The target is the bacterial cytochrome C biogenesis protein CcdA.

Target sequence: MKDAIIVFVTTASKKEAQNIAKILLQEKLAACAQILPQMESFYMWQGKIQRDKEFLMLIKSRKKLFLKLEKTIQKHHAYETPQIVALPFAKASDSYLKWMTSCLASK

Starting antibody Fv, numbered sequentially along each chain: VH: QVQLVQSGAEVKKPGASVKVSCKASGYTSNNRAIHWVRQAPGQGLEWMGTIKYYIGAKNYAQKFQGRVSMTRDTSTSTVYMELSSLRYEDTAVYYCARDPRDRHGAPPGGGGRYLAYWGQGTLVTVSS VL: QSVLTQPASVSGSPGQSITISCTGTSSDDGDFDFISWYQQHPGKAPKLMIYEVSKRASGVSSRFSGSKSGNTASLTISGLQAEDEADYYCFSWIFSNKSVFGGGTKLTVL

Modelled complex:
């Protein structure tokens, strides 16, 4: 596998993240979905600094599945414009990449 | 401030279809989900589905799968709900509703799961 | 289909406090951190009263408050007034970005 990616997804609740994780694994769009502890998000909106409590998902997948992965997340996510951002793997162990290939859909 | 204005009352026969419109004014809500909720006479509120405005992603209540279609026209700030194969029990007031963040789009991580703005309702009567 | 269970009716006298409950199942049937409450007078569209369990919507009296414990959310109205007589609905997100209303509670002010 030469097209592995890690995808960052933000949710409003842990339950939402868990539901998305289960769906992605069931459809073989992710090899792994990790949910980090609650975080704070700061951003500017209407001239005021906003502070929200959110959850970050780390999703291991591959580039060729990204469009279907994104559409599936969008369907099950309550946010109008959720964060769905992918980074390529710079390096990974061969055994880990082999495992990911076995978990992911062929097409 | 957001105003949701719905199309007028309709009378339909069983087996027909109805298409109700919901137009946002005051602020363009091209990044806000619209929900459709109906209420039969003397009954409670029933969530029918939602459509995301920006990407058009849709989720329908299981009860309406196959009979409901939600669409949007971003150029006119209008959302549509179409219900097909109408039955007598589809007689109801149909509401559109949306979440309160309305001026410049929700930031990533923002957005509500609650219905702050409601249309006036559209009575659809199914009768022979 | 997820179910949010509300009592069919509650009543109270002017000036008293009343509480309306909204109970879901304990599993993936609802996200009780995002319960909202709606008031509906006859012939009118619903009005948002409480969102995210306990936050009051703009312009809503401080007589209205929300809370939760486990799988039960509660709407409390203190200083009950005649105009509070209405139907009240809880609302929650459920599995796969779907939502559901409770069955509704008719509040009568005696």
């Amino acid at each position: 596998m030469k097209d592995a990616i890690i995808v960052f997804v933000t949710t409003a609740s842990k339950k939402e993240a868990q539901n998305i994780a289960k769906i992605l694994l069931q459809e073989k769009l992710a090899a792994c979905a990790q949910i980090l502890p609650q975080m704070e998000s700061f951003y500017m909106w209407q001239g005021k600094i906003q502070r929200d409590k959110e959850f970050l998902m780390l999703i291991k997948s591959r580039k060729k599945l990204f469009l279907k992965l994104e559409k599936t997340i969008q369907k099950h996510h309550a946010y109008e414009t959720p964060q769905i951002v992918a980074l390529p793997f710079a390096k990974a162990s061969d055994s880990y990449l082999k495992w990911m290939t076995s978990c992911l859909a062929s097409k | 401030q957001v105003q949701l204005v719905q199309s007028g009352a309709e009378v339909k026969k069983p087996g027909a279809s109805v298409k109700v419109s919901c137009k946002a004014s005051g602020y363009t809500s091209n990044n806000r989900a619209i929900h459709w909720v109906r209420q039969a006479p003397g009954q409670g509120l029933e969530w029918m589905g939602t459509i995301k405005y920006y990407i058009g992603a849709k989720n329908y209540a299981q009860k309406f799968q196959g009979r409901v279609s939600m669409t949007r026209d971003t150029s006119t700030s209008t959302v549509y709900m179409e219900l097909s194969s109408l039955r007598y029990e589809d007689t109801a007031v149909y509401y559109c509703a949306r979440d309160p963040r309305d001026r410049h789009g929700a930031p990533p991580g923002g957005g509500g799961r609650y219905l702050a703005y409601w249309g006036q309702g559209t009575l659809v009567t199914v009768s022979s | 289909q997820s179910v949010l269970t509300q009592p069919a009716s509650v009543s109270g006298s002017p000036g008293q406090s009343i509480t309306i409950s909204c109970t879901g199942t304990s599993s993936d049937d609802g996200d009780f951190d995002f319960i909202s409450w709606y008031q509906q007078h006859p012939g009118k569209a619903p009005k948002l009263m409480i969102y995210e369990v306990s936050k009051r919507a703009s312009g809503v009296s401080s007589r209205f408050s929300g809370s939760k414990s486990g799988n039960t959310a509660s709407l409390t109205i203190s200083g009950l007034q005649a105009e509070d007589e209405a139907d009240y609905y809880c609302f929650s997100w459920i599995f796969s970005n779907k939502s559901v209303f409770g069955g509704g509670t008719k509040l009568t002010v005696l």

All structures and outcomes here are computed predictions, not measurements of binding.

## Step 1: VH P107F

Replacing VH P107 in CDR-H3 with phenylalanine is predicted to be tolerated, without benefit. The proline only grazes target Y43, and the larger ring does no more. Elsewhere, VH K52 loses a hydrogen bond to target Q74. The starting design is kept.

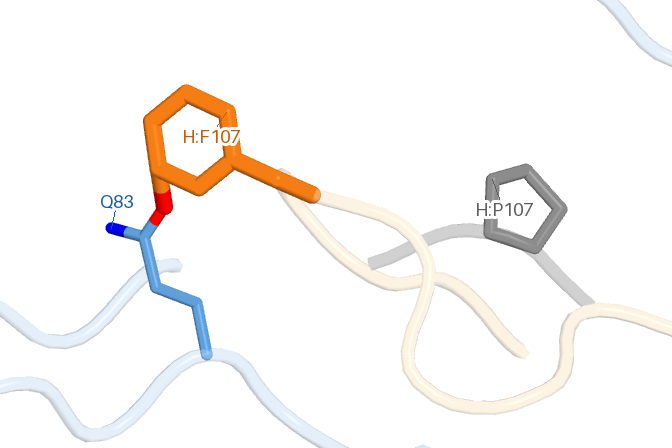
VH P107F near target Q83, with the old binder laid onto the new pose, the old side chain gray, the new one orange and the target blue. Only one of the repeated predictions is pictured each time, with dashes for its possible hydrogen bonds; the text counts only contacts that most of the models share.

## Step 2: VH R113I

VH R113I, in CDR-H3, ranks worse. The arginine forms a salt bridge with target E16, which a nonpolar isoleucine cannot supply. Losing this charge pair is a plausible cause, although the variant's modelled placement is too uncertain to interpret. R113 stays.

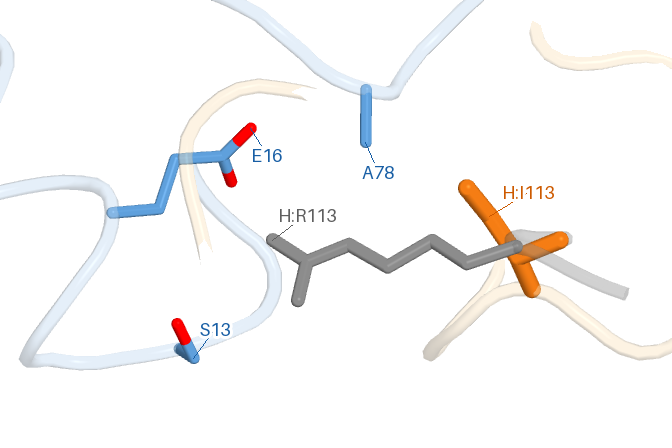
VH R113I with target S13, E16 and A78.

## Step 3: VL W93Y

The CDR-L3 replacement VL W93Y leaves the ranking about level. Tryptophan rests against target E16 and A78, whereas the smaller tyrosine only brushes A78, and VH K52 loses a hydrogen bond to target Q74. The full tryptophan ring appears dispensable, but with nothing gained, it remains.

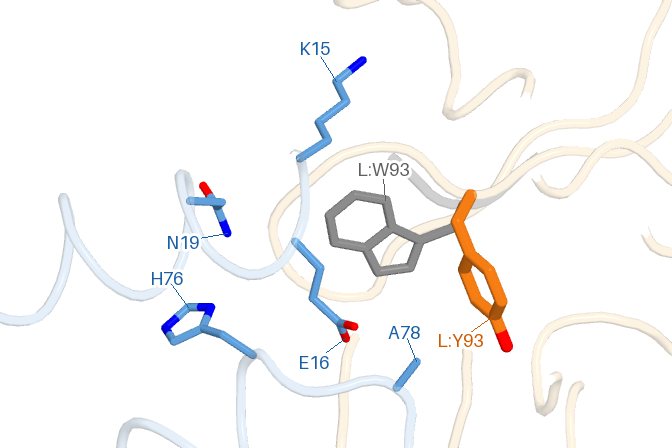
VL W93Y among target K15, E16, N19, H76 and A78.

## Step 4: VL D31Y

In CDR-L1, VL D31Y has a neutral predicted effect. The aspartate's hydrogen bond to target S13 gives way to tyrosine packing against target K15, while the VL G30 backbone loses its bond to that lysine. These changes may offset one another, and the replacement is set aside.

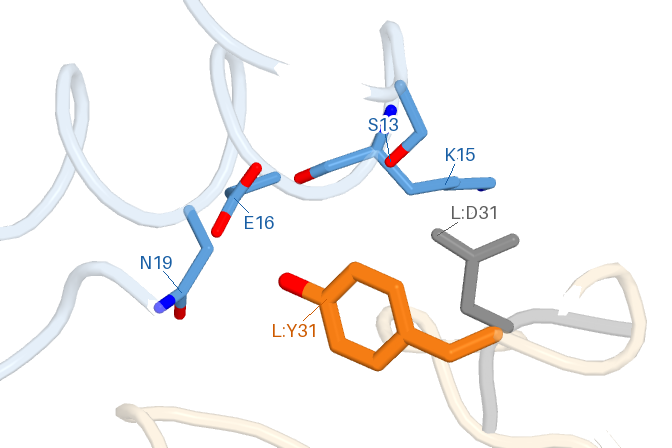
VL D31Y beside target S13, K15, E16 and N19.

## Step 5: VH I55V

VH I55V, in CDR-H2, is predicted to be advantageous. Both side chains are branched and hydrophobic, valine being one carbon smaller, and both lie against target Q74. The contacts therefore do not explain the gain. This variant becomes the best design so far.

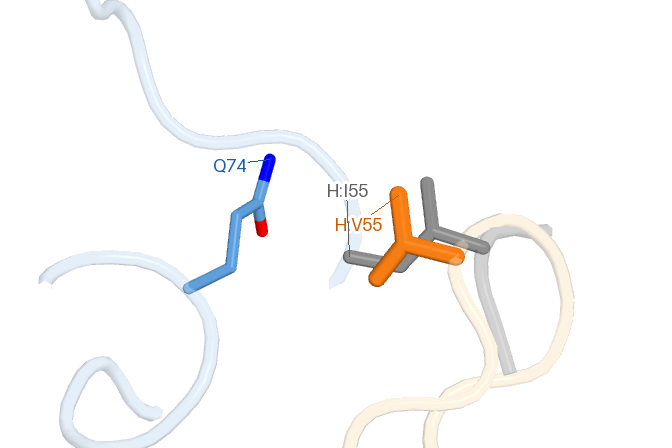
VH I55V next to target Q74.

## Step 6: VH N59F

With VH N59F in CDR-H2, the modelled interaction gets much weaker. Asparagine hydrogen-bonds to the backbone of target K75; phenylalanine packs against that residue but has no polar group to offer. The VH K58 backbone also loses its bond to K75, and VL N97 loses its packing against target H76. This helix end seems to need polar partners, and N59 is retained.

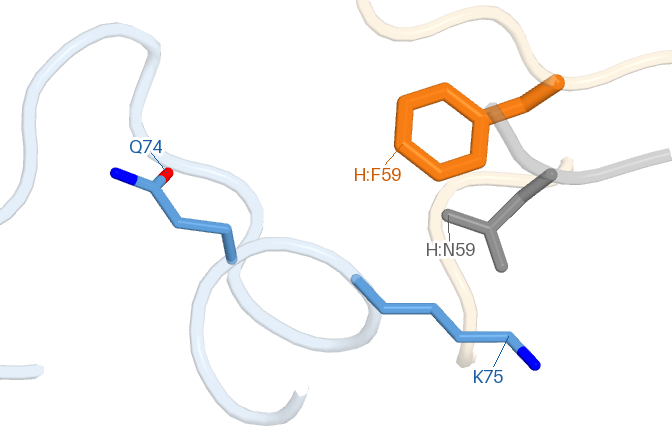
VH N59F with target Q74 and K75.

## Step 7: VL F95L

VL F95L, in CDR-L3, comes out ahead in the prediction. In the best design so far, phenylalanine only skims target N19, whereas leucine settles against both K15 and N19. Its flexible, branched shape may fit this helix better than a flat ring. Nearby, VL S96 gains a hydrogen bond to target N19, although VL N97 gives up packing against target H76 and a bond to the target H77 backbone. L95 is carried forward with VH V55.

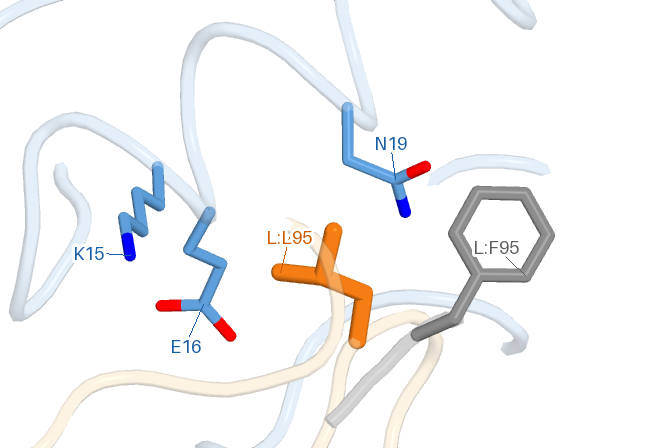
VL F95L beside target K15, E16 and N19.

## Step 8: VH A57P

The CDR-H2 replacement VH A57P is predicted to be very damaging. Proline presses against target Q74 and K75, which alanine scarcely reaches, and VL N97 gains bonds to the target backbone at K75, H77 and A78. However, VH K52 loses a hydrogen bond to target Q74, and VH K58 and N59 lose theirs to target K75. Proline restricts backbone geometry and may distort the loop that presents these groups. A57 stays.

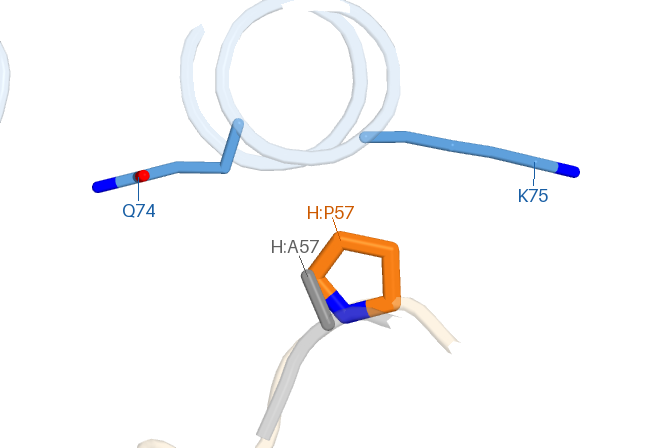
VH A57P with target Q74 and K75.

## Step 9: VH P107A

VH P107A, in CDR-H3, ranks about the same as the best design so far. Proline makes only glancing contact with target Y43, E54 and Y79, and alanine makes no consistent contact. A bond from the VL S27 backbone to target K15 also disappears. As in step 1, this side chain seems to matter little, and the replacement is not adopted.

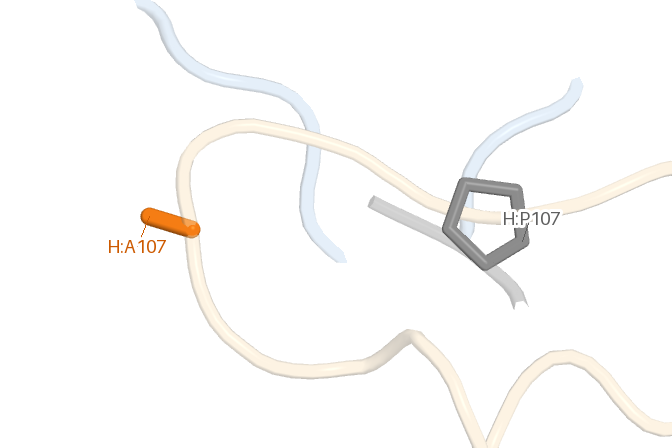
VH P107A, with the old binder laid onto the new pose and no target residue close enough to draw.

## Step 10: VH D99R, VH P107F and VL D31E

Together, VH D99R and P107F in CDR-H3 and VL D31E in CDR-L1 have a positive predicted effect. VH D99 has no stable target partner, but the longer arginine hydrogen-bonds to the backbone of target A78. VH F107 lacks even the proline's faint contacts. VL E31 only grazes target S13 and K15, without the aspartate's bond to S13.

The binder also shifts. VH R103 gains a hydrogen bond to target Q50, while VH K52 packing and a VH Y54 backbone bond at target E80 are lost, as is the VL G30 backbone bond to target K15. Arginine suits a backbone carbonyl, which may contribute, but no single replacement can be credited. All three are carried forward.

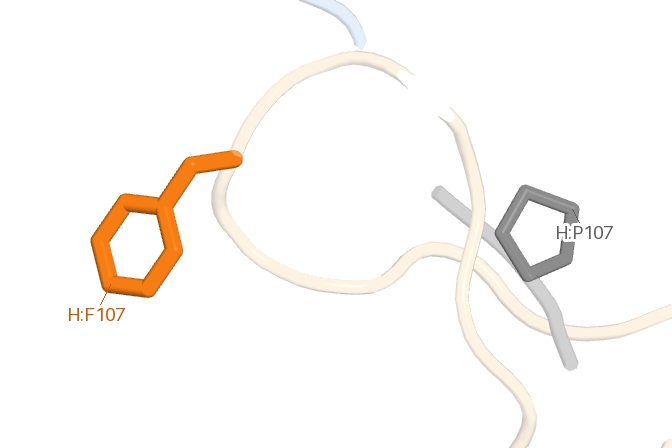
VH P107F, with the old binder laid onto the new pose and no target residue near enough to show.

## Step 11: VH R103P

VH R103P, in CDR-H3, is predicted to be tolerated. Arginine lies against target Y43, W45 and Q50, hydrogen-bonds to Q50 and forms a salt bridge with D52. Proline gives up those polar side-chain contacts but preserves the packing, and its backbone bonds to target Y43, perhaps compensating. With no net gain, R103 remains.

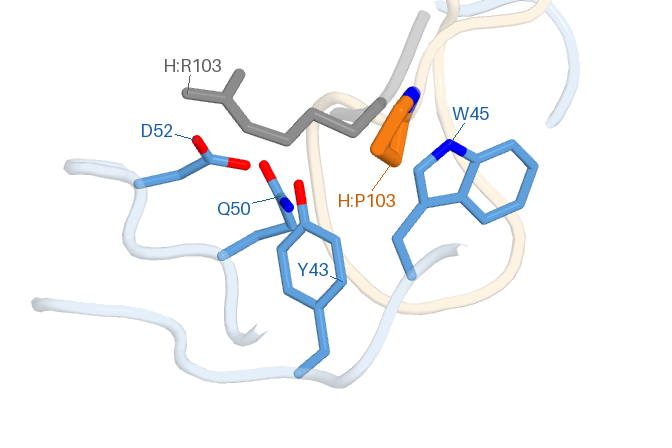
VH R103P among target Y43, W45, Q50 and D52.

## Step 12: VL S96E

VL S96E, in CDR-L3, comes out far behind in the prediction. Serine hydrogen-bonds to target N19 and H76 and packs against H76; glutamate keeps only the packing. VH R103 loses its bond to target Q50 and VL N97 its packing against target A78, although VH K52 and Y54 regain contacts with target E80. A short hydroxyl group probably fits here in a way a longer, charged side chain cannot. S96 is kept.

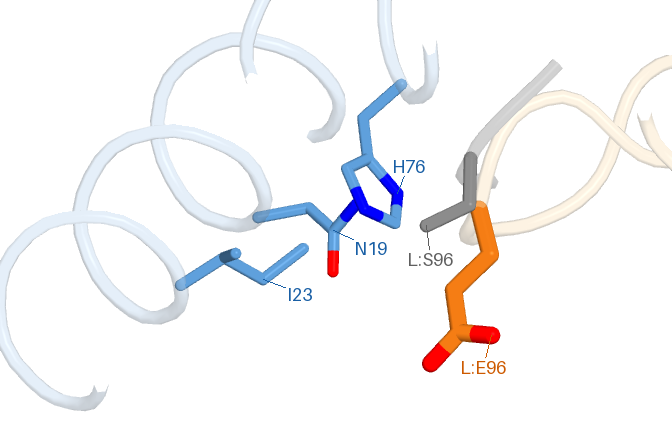
VL S96E with target N19, I23 and H76.

## Step 13: VH D102P

For VH D102P in CDR-H3, the predicted effect is negative. Aspartate lightly touches target W45, proline lightly touches W45 and E80, and VH K52 gains packing against target E80. These contacts do not account for the decline, though proline may constrain the loop unfavorably. D102 stays.

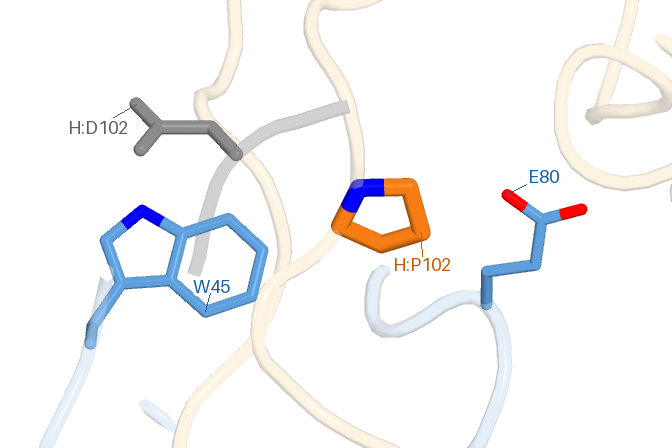
VH D102P near target W45 and E80.

## Step 14: VH A57I

The ranking hardly moves with VH A57I in CDR-H2. Alanine now packs against target Q74; isoleucine covers both Q74 and K75, but VH V55 loses its contact with Q74. Since a larger side chain fits, the damage in step 8 more likely reflects proline's backbone effects than its bulk. A57 is retained.

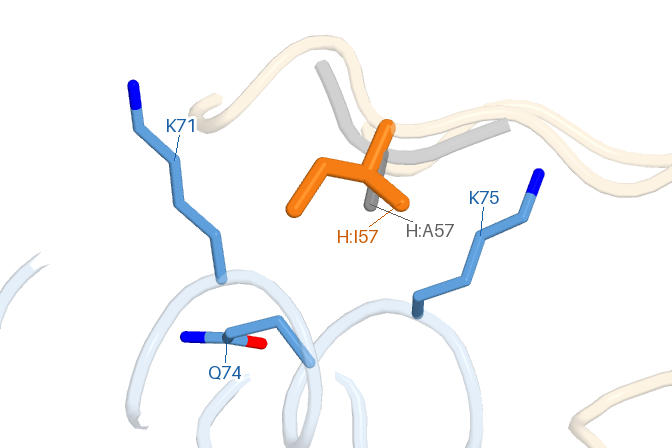
VH A57I beside target K71, Q74 and K75.

## Step 15: VH R103W

VH R103W, in CDR-H3, comes out about even in the prediction. Tryptophan keeps the packing against target W45 and makes a backbone bond to Y43, but lacks arginine's other packing and its polar links to target Q50 and D52. New packing of VH D102 against target W45 and VH F107 against target Q83 may make up the difference. R103 remains.

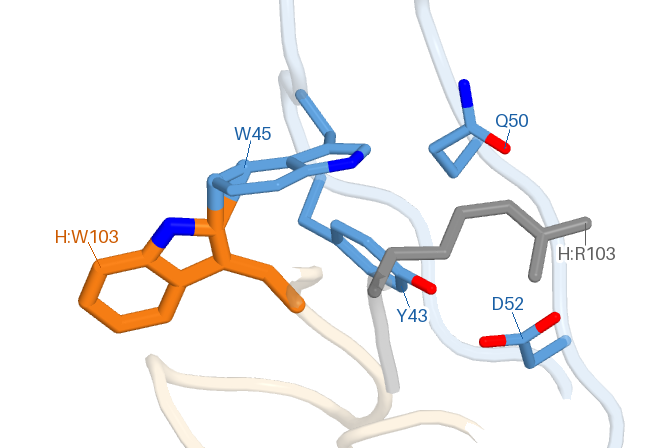
VH R103W among target Y43, W45, Q50 and D52.

## The resulting design

The best design overall comes from step 10 and ranks far better than the start in the prediction. It carries VH I55V, D99R and P107F with VL D31E and F95L, and its interface is modelled with confidence.

Final sequence: VH: QVQLVQSGAEVKKPGASVKVSCKASGYTSNNRAIHWVRQAPGQGLEWMGTIKYYVGAKNYAQKFQGRVSMTRDTSTSTVYMELSSLRYEDTAVYYCARRPRDRHGAFPGGGGRYLAYWGQGTLVTVSS VL: QSVLTQPASVSGSPGQSITISCTGTSSDDGEFDFISWYQQHPGKAPKLMIYEVSKRASGVSSRFSGSKSGNTASLTISGLQAEDEADYYCFSWILSNKSVFGGGTKLTVL

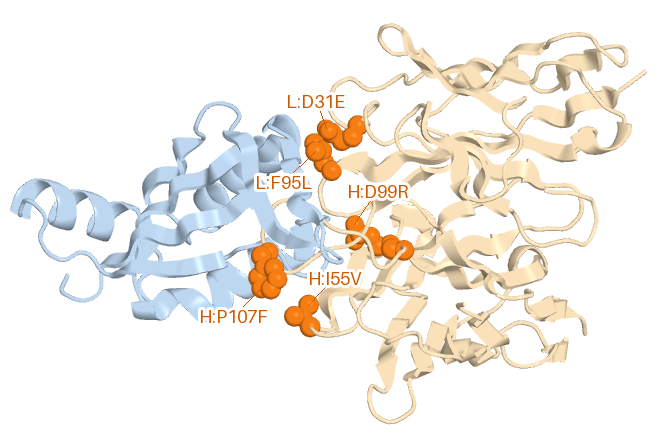
The whole final complex, with the target pale blue, the binder pale orange and side chains that differ from the start as orange spheres.

The predictions favor a binder that hydrogen-bonds along target Q74 to E80. The side chains of VH K52, N59 and R99 donate bonds to the target backbone, while the backbones of VH A33, Y53 and G110 engage target E80. On the helix running through target K15 to N19, they favor a positive charge at VH 113 opposite E16, leucine over phenylalanine at VL 95, and a small hydrogen-bonding side chain at VL 96. Beside target Q74, valine is preferred to isoleucine at VH 55.

There is more freedom at VH 103, where arginine, proline and tryptophan all pack against target W45, and at VH 107, VL 31 and VL 93. The predictions argue against proline at VH 57 or 102, glutamate at VL 96, and trading the polar contacts of VH N59 or R113 for hydrophobic side chains.